Mutating a minibinder against an equine immunoglobulin V-set protein

The target is an immunoglobulin V-set domain-containing protein from Equus. The site is a face of beta strands, bordered by loops and short helices.

Target sequence: MQSLSAPAHRGYVPWKGLLLISRSLPSGPNAAEGQNVILVVQNLPRNLLGYNWFKGDRPSPKTEIAHYDIDRKTLIPGLAFTGRETICPYGSLLLANVTMEYAGNYTVFVIKRRLQYEVAIAQLHVHKPVPKPSTGIVKRRKHSRYIT

Starting minibinder, 63 residues: EESFEEAFKDLIKFLKAIVKPMKEFGEEFTPEERKEWVEWLKRKLKRFFKDNPDFKKFLKLLE

Structure prediction before any mutation:
């Protein structure tokens, strides 16, 4: 009858409901530097107060990008706000013209009424644009010359 | 019309919704992090109620 549940559960059930969608198709969760990215929140619950987005996987005032107050339809910047970020009315985070510093984890708190919440963490990969191939790749020859 | 009390209640709800899961994960905020969250609350309230005398009195109570 009883089975042991997996250890270390954190109550973050919505983890599997959050999908990263890059508007730079077809990269999925990857973006080249300079592209626009949208981190989409799926399975959004009802009766929401708003959203808080954070850079990283640990919420902190220093890493808060912004919060969005649904009733007031207002985005309030946090300390990590650069001006390239927007929180859409349905909670998704739009990042414009991302740079390499935008790579990494993002955390969203979806705040429900009565002090309930859902949280998700998503990872964004950002890459330099692919360099044009050249006929002489000098760094590869150095790698091949490690005989001593 | 938005009152200070309503804005304060909403921000406390946001803060509790952030702080409570961290505690449940065994990731309690350090005293330094808690001080940072108090400053966060002050900044959010200042945005809504700049120059409100009751708000300034409230901020002193949070120190």
């Amino acid at each position: 009858m009883q089975s042991l549940s997996a250890p270390a559960h954190r109550g973050y059930v919505p983890w599997k409901g959050l999908l990263l969608i890059s508007r730079s198709l077809p990269s999925g969760p990857n973006a080249a530097e300079g592209q626009n990215v949208i981190l989409v929140v799926q399975n959004l619950p009802r009766n929401l107060l708003g959203y808080n987005w954070f850079k990283g996987d640990r919420p902190s005032p220093k890493t808060e990008i912004a919060h969005y107050d649904i009733d007031r339809k207002t985005l309030i910047p946090g300390l990590a706000f650069t001006g390239r970020e927007t929180i859409c009315p349905y909670g998704s985070l739009l990042l414009a013209n991302v740079t390499m510093e935008y790579a990494g984890n993002y955390t969203v708190f979806v705040i429900k009424r009565r002090l309930q919440y859902e949280v998700a963490i998503a990872q964004l990969h950002v890459h330099k644009p692919v360099p044009k191939p050249s006929t002489g790749i000098v760094k590869r020859r150095k790698h091949s010359r490690y005989i001593t | 019309e938005e009152s200070f009390e309503e804005a304060f209640k909403d921000l406390i709800k946001f803060l509790k919704a952030i702080v409570k899961p961290m505690k449940e994960f065994g990731e309690e905020f350090t005293p330094e992090e808690r001080k940072e969250w108090v400053e966060w609350l002050k900044r959010k309230l200042k945005r809504f109620f700049k120059d409100n005398p009751d708000f300034k009195k409230f901020l002193k109570l949070l120190e």

Every structure and outcome here is computed, and no binding has been measured. Each step is compared with the baseline, the best design so far, and its mutations carry forward only if it improves on that design.

1. Q: The starting binder has no reliable pose, so its contacts are unknown. What is the expected binding outcome of glutamine in place of its Glu24 (helix 1) and leucine in place of Lys44 (helix 2)? A: Probably diminished binding. The pose remains uncertain, so contacts offer no explanation.

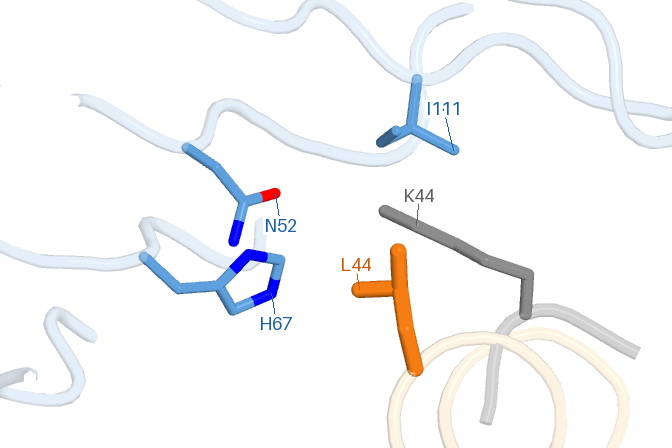
Leucine replacing binder Lys44, overlaid near target Asn52, His67 and Ile111, with the old side chain gray, the new orange and target residues blue. These views use one predicted model apiece and draw its polar contacts as dashes; only those that persist from model to model count as bonds in the text.

2. Q: Would a binder with tyrosine in place of Lys13 (helix 1) and glutamine in place of Glu33 (helix 2) bind less well than the baseline? A: Yes, it is predicted to bind less well. Again, no dependable interface emerges to interpret.

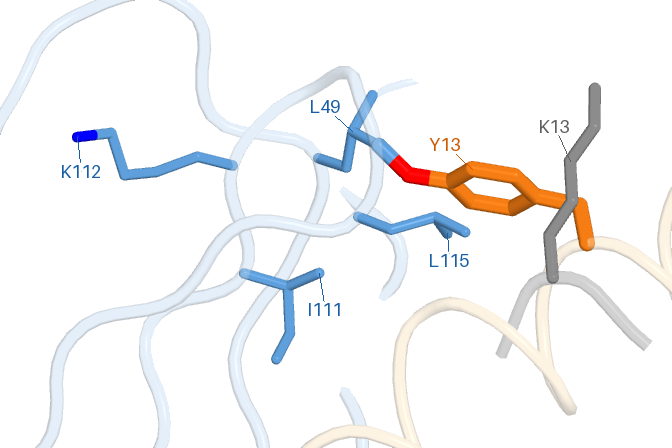
Tyrosine replacing binder Lys13, overlaid near target Leu49, Ile111 and Leu115.

3. Q: Do methionine in place of Lys13 and valine in place of Ile18, both in helix 1, make the binder stickier? A: No, it is modelled as less sticky. Its placement is still unresolved, as is the cause.

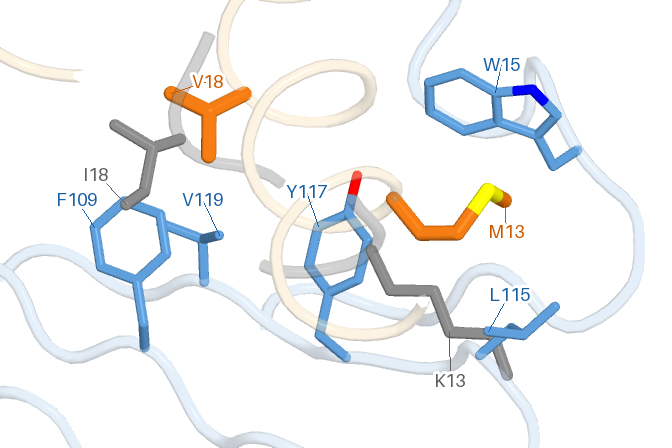
Methionine and valine replacing binder Lys13 and Ile18, overlaid near target Phe109, Leu115 and Tyr117.

4. Q: What is the expected outcome of arginine in place of Lys46 and phenylalanine in place of Arg47, in the binder's helix 2? A: Greatly improved binding is predicted, and both mutations enter the baseline. Phe47 rests against target Thr74, Ile76 and Pro77, while Arg46 finds no lasting partner. An aromatic ring plausibly suits this largely nonpolar patch, though the step cannot separate the two mutations.

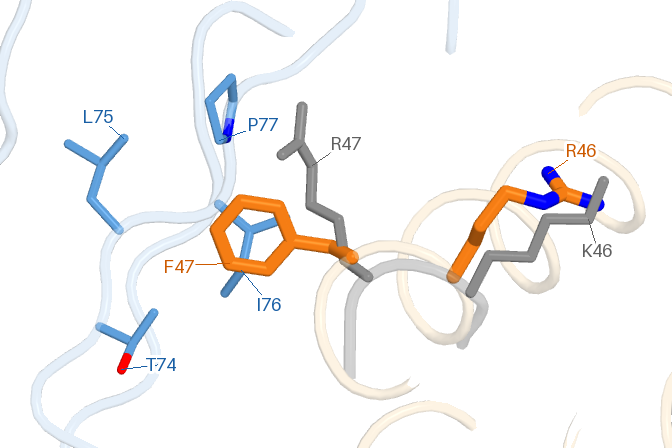
Arginine and phenylalanine replacing binder Lys46 and Arg47, near target Thr74, Ile76 and Pro77.

5. Q: Binder Ala17, in helix 1, lies against target Ile111. Would a variant with threonine in its place bind less well? A: Yes, far less well in the prediction. Thr17 touches target Ile111 and Tyr117, but binder Phe29 leaves target Arg58. A branched side chain may crowd this spot and shift the helix.

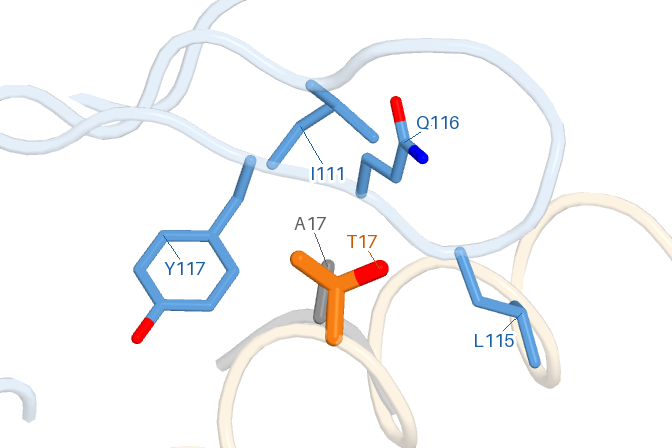
Threonine replacing binder Ala17, near target Ile111 and Tyr117.

6. Q: In helix 2, binder Trp37 covers target Phe54, Pro59, Ser60 and Pro61, while binder Trp40 meets target Pro61 and hydrogen-bonds to Glu64. Do leucine in place of Trp37 and arginine in place of Trp40 make the binder stickier? A: No, it is predicted to be far less sticky. No reliable pose remains. Losing two broad rings probably removes important packing, although neither mutation can be blamed alone.

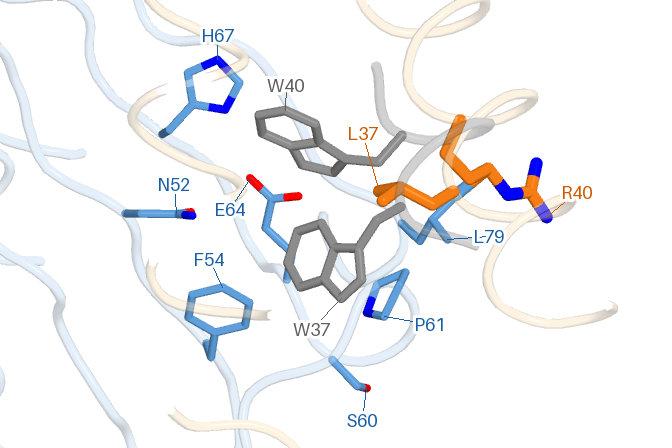
Leucine and arginine replacing binder Trp37 and Trp40, near target Phe54, Pro61 and Glu64.

7. Q: Binder Arg43, in helix 2, leans on target Leu79. What is expected of isoleucine in its place? A: Probably much diminished binding. Ile43 makes no persistent contact, and binder Phe29 loses target Arg58, though binder Phe25 gains target Pro14. Despite being hydrophobic, isoleucine may be too short to reach the leucine.

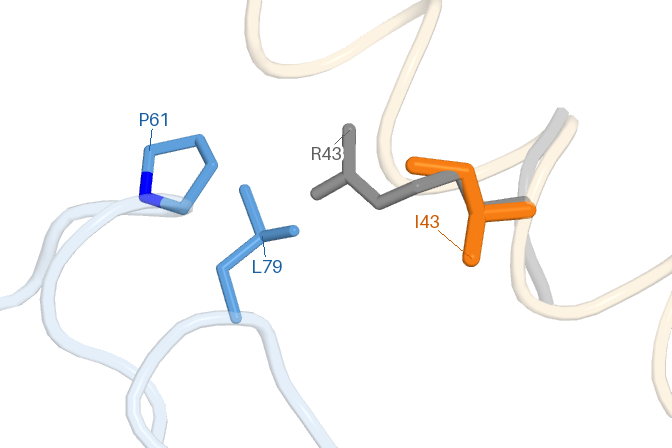
Isoleucine replacing binder Arg43, near target Pro61 and Leu79.

8. Q: Would a variant with lysine in place of that same Arg43 bind less well than the baseline? A: Yes, weaker binding is predicted. Lys43 still reaches target Leu79, but binder Met22 and Phe29 lose target Arg58, and binder Trp37 loses target Pro59. Length may explain why lysine costs less than isoleucine, while arginine's broad tip may seat the helix better than either.

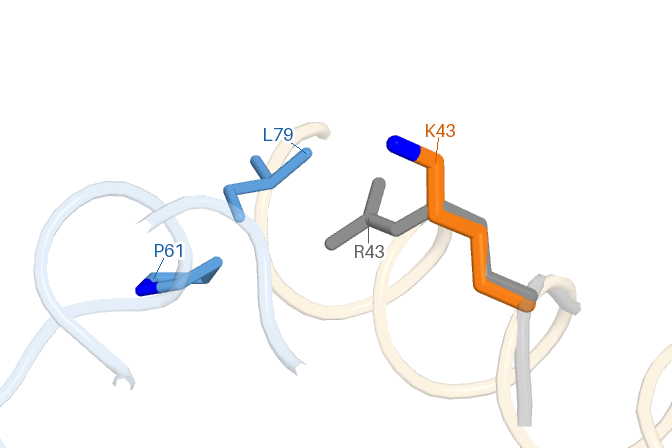
Lysine replacing binder Arg43, near target Pro61 and Leu79.

9. Q: Glu28, in the loop between the binder's helices, grazes target Arg58. Does tyrosine in its place make the binder stickier? A: No, it is computed to be less sticky. Tyr28 has no stable partner, binder Glu2 loses its packing and salt bridge with target Arg72, and binder Ile18 leaves target Pro59. Removing a negative charge near an arginine may contribute, but the distant losses lack a clear explanation.

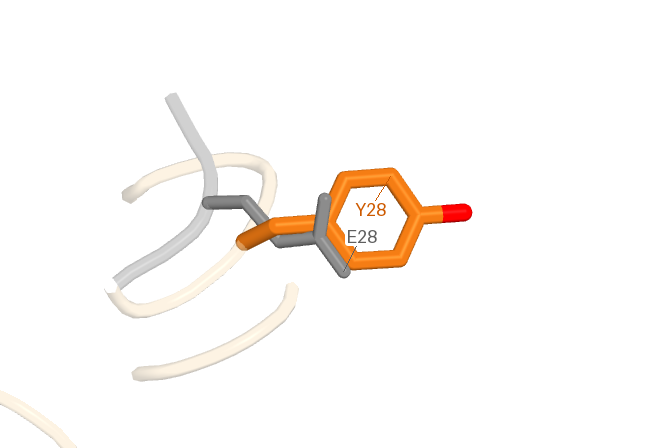
Tyrosine replacing binder Glu28, with no target residue close enough to draw.

10. Q: Binder Glu6, in helix 1, only brushes target Arg72. What is the expected outcome of phenylalanine in its place? A: Probably far weaker binding. Phe6 touches that arginine just as lightly, but binder Glu2 loses its hold there, and binder Phe29 loses target Arg58. Glutamate may supply an electrostatic attraction that needs little direct contact.

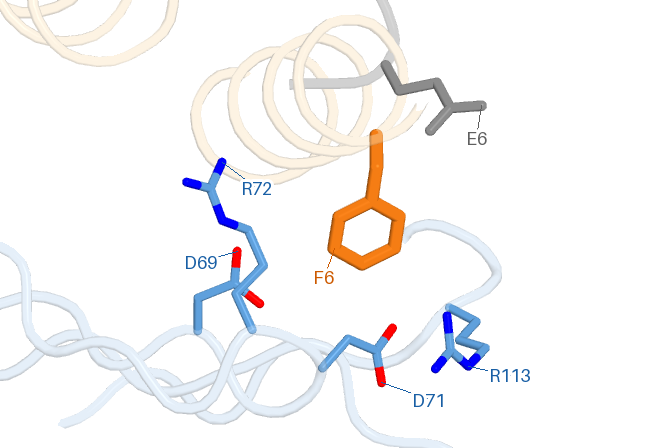
Phenylalanine replacing binder Glu6, near target Asp71, Arg72 and Arg113.

11. Q: Glu2, near the binder's N-terminus, lies along target Arg72 and forms a salt bridge with it. Would a variant with tryptophan in its place bind less well? A: Yes, less well as modelled. Trp2 keeps the packing without the bridge. Binder Phe14 gains target Asn52, which binder Ile18 loses, and binder Lys13 leaves target Leu49. Packing alone seems not to replace the charge pair.

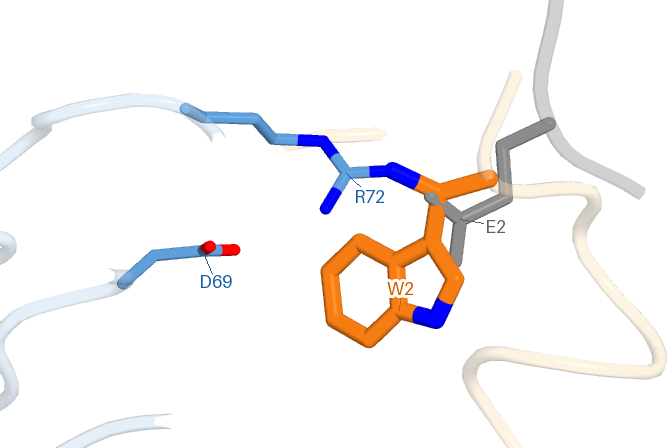
Tryptophan replacing binder Glu2, overlaid near target Asp69 and Arg72.

12. Q: Does tyrosine in place of Ala17, which sits against target Ile111, make the binder stickier? A: No, it is predicted to be much less sticky. The binder can no longer be placed reliably. Together with the threonine result, this suggests little room for anything larger than alanine.

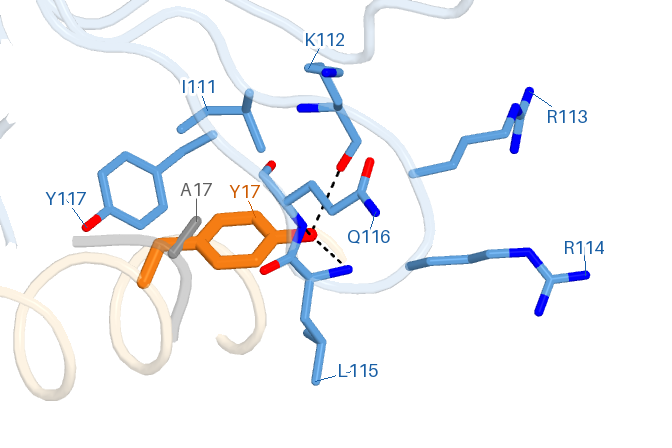
Tyrosine replacing binder Ala17, near target Ile111, Leu115 and Tyr117.

13. Q: Binder Phe14, in helix 1, contacts target Leu49, Gly50, His67 and Ile111. What is expected of threonine in its place? A: Probably improved binding, and the mutation joins the baseline. Thr14 keeps only target Ile111. Elsewhere, binder Phe29 loses target Arg58, binder Trp37 loses target Pro59, and binder Lys44 loses a hydrogen bond to the backbone of target Pro77. These losses do not explain the gain; perhaps the ring crowds the interface.

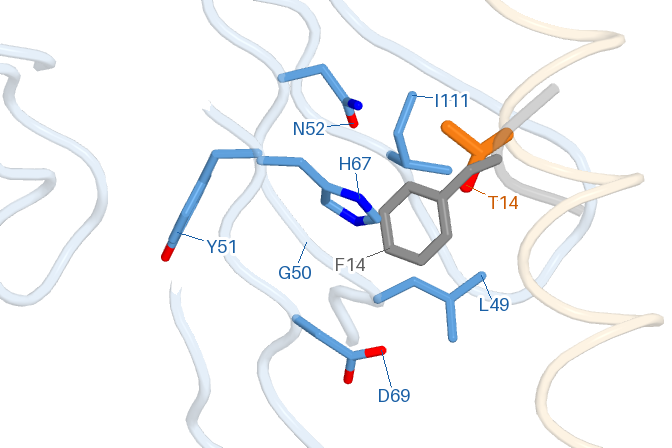
Threonine replacing binder Phe14, near target Leu49, His67 and Ile111.

14. Q: Binder Ala17 now skims target Phe109, Ile111 and Tyr117, while binder Phe47 still covers target Thr74, Ile76 and Pro77. Would a variant with glycine in place of Ala17 and tyrosine in place of Phe47 bind less well? A: Yes, much weaker binding is predicted. The pose becomes uncertain. Glycine might loosen the helix, or tyrosine's hydroxyl might fit the patch poorly, but the effects cannot be separated.

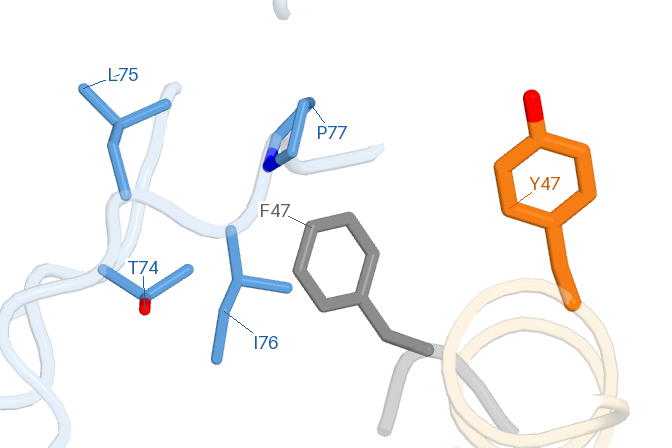
Tyrosine replacing binder Phe47, overlaid near target Thr74, Ile76 and Pro77.

15. Q: Does glutamate in place of Phe47, on that same patch, make the binder stickier? A: No, it is modelled as far less sticky. This mutation alone leaves no dependable pose, supporting the idea that the patch favors a nonpolar ring over a charge.

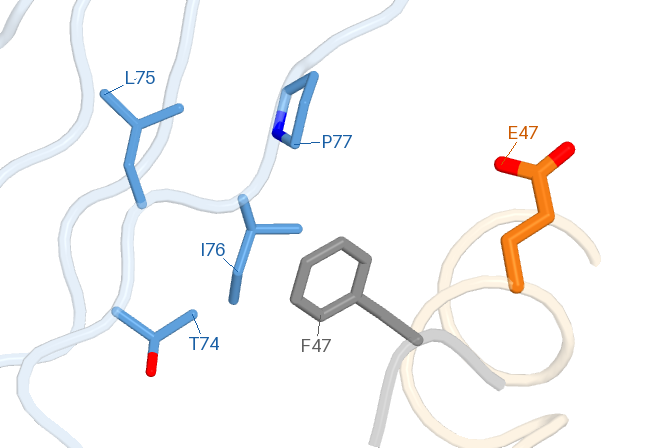
Glutamate replacing binder Phe47, overlaid near target Thr74, Ile76 and Pro77.

16. Q: Binder Glu2 pairs with target Arg72, while binder Lys44 forms a salt bridge with target Glu64 and lies against His67 and Ile76. What is expected of aspartate in place of Glu2 and valine in place of Lys44? A: Probably greatly diminished binding. The pose changes, Asp2 has no lasting contact, and Val44 only grazes target Asn52, Glu64 and His67. Losing both salt bridges is a likely cause, with each mutation's share unknown.

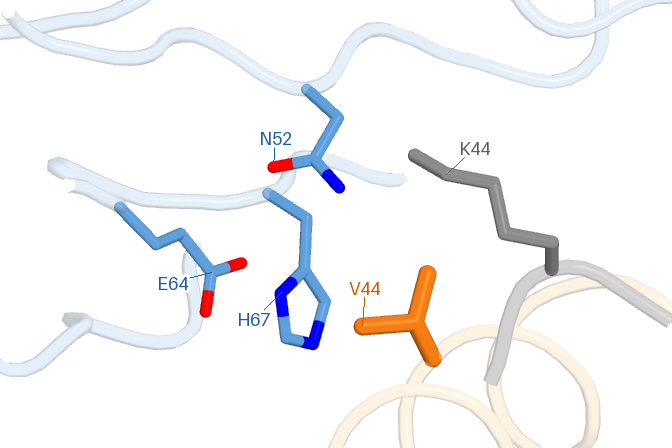
Valine replacing binder Lys44, overlaid near target Asn52, Glu64 and His67.

17. Q: Binder Pro21, in helix 1, presses against target Tyr117. Would a variant with glycine in its place bind less well? A: No, it is predicted to bind better and becomes the baseline. Gly21 lightly touches target Phe109 and Tyr117. Binder Glu24 now packs against that tyrosine and hydrogen-bonds to it, and binder Trp37 regains target Pro59. Removing proline's rigid ring may let the helix settle closer.

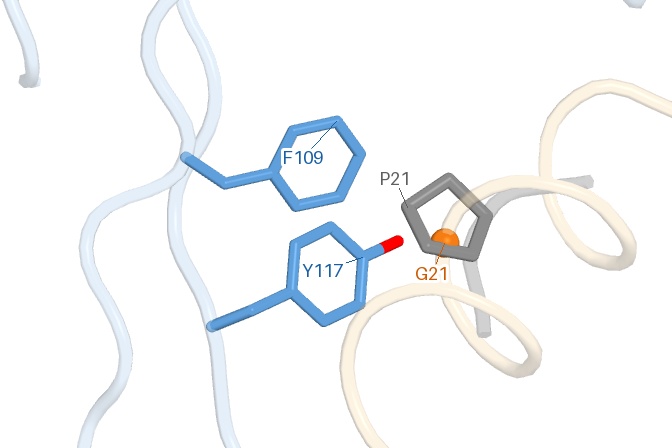
Glycine replacing binder Pro21, overlaid near target Phe109 and Tyr117.

The best design carries Thr14, Gly21, Arg46 and Phe47. It has a confidently modelled interface and is predicted to bind far better than the start.

Final sequence: EESFEEAFKDLIKTLKAIVKGMKEFGEEFTPEERKEWVEWLKRKLRFFFKDNPDFKKFLKLLE

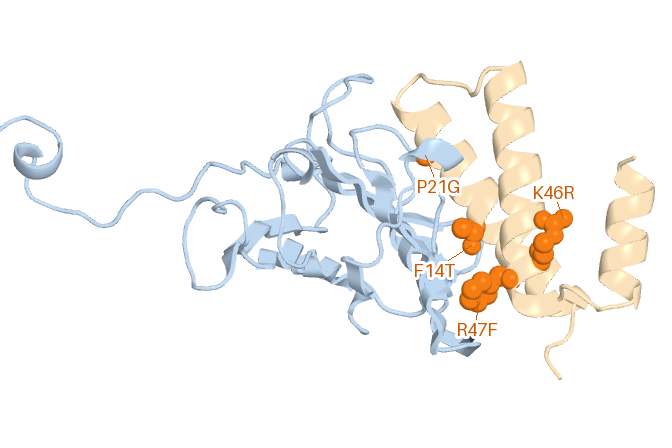
The whole final complex, with the target pale blue, the binder pale orange and side chains that differ from the start as orange spheres.

The predictions favor aromatic side chains on the binder's helix 2: Phe47 and Phe48 over target Thr74 and Ile76, and Trp37 and Trp40 around target Pro61. Helix 1 fares better with small residues facing target Phe109, Ile111 and Tyr117, namely threonine at 14, alanine at 17 and glycine at 21. Long charged side chains complete the interface, with binder Arg43 reaching target Leu79, binder Lys44 pairing with target Glu64, and binder Glu2 with target Arg72. Binder Glu27 and Glu33 also form salt bridges with target Arg58, though neither is tested alone.

The predictions argue against enlarging binder position 17, putting a charge at 47, shortening Arg43, replacing both tryptophans together, or trading the glutamates at 2, 6 and 28 for aromatic rings.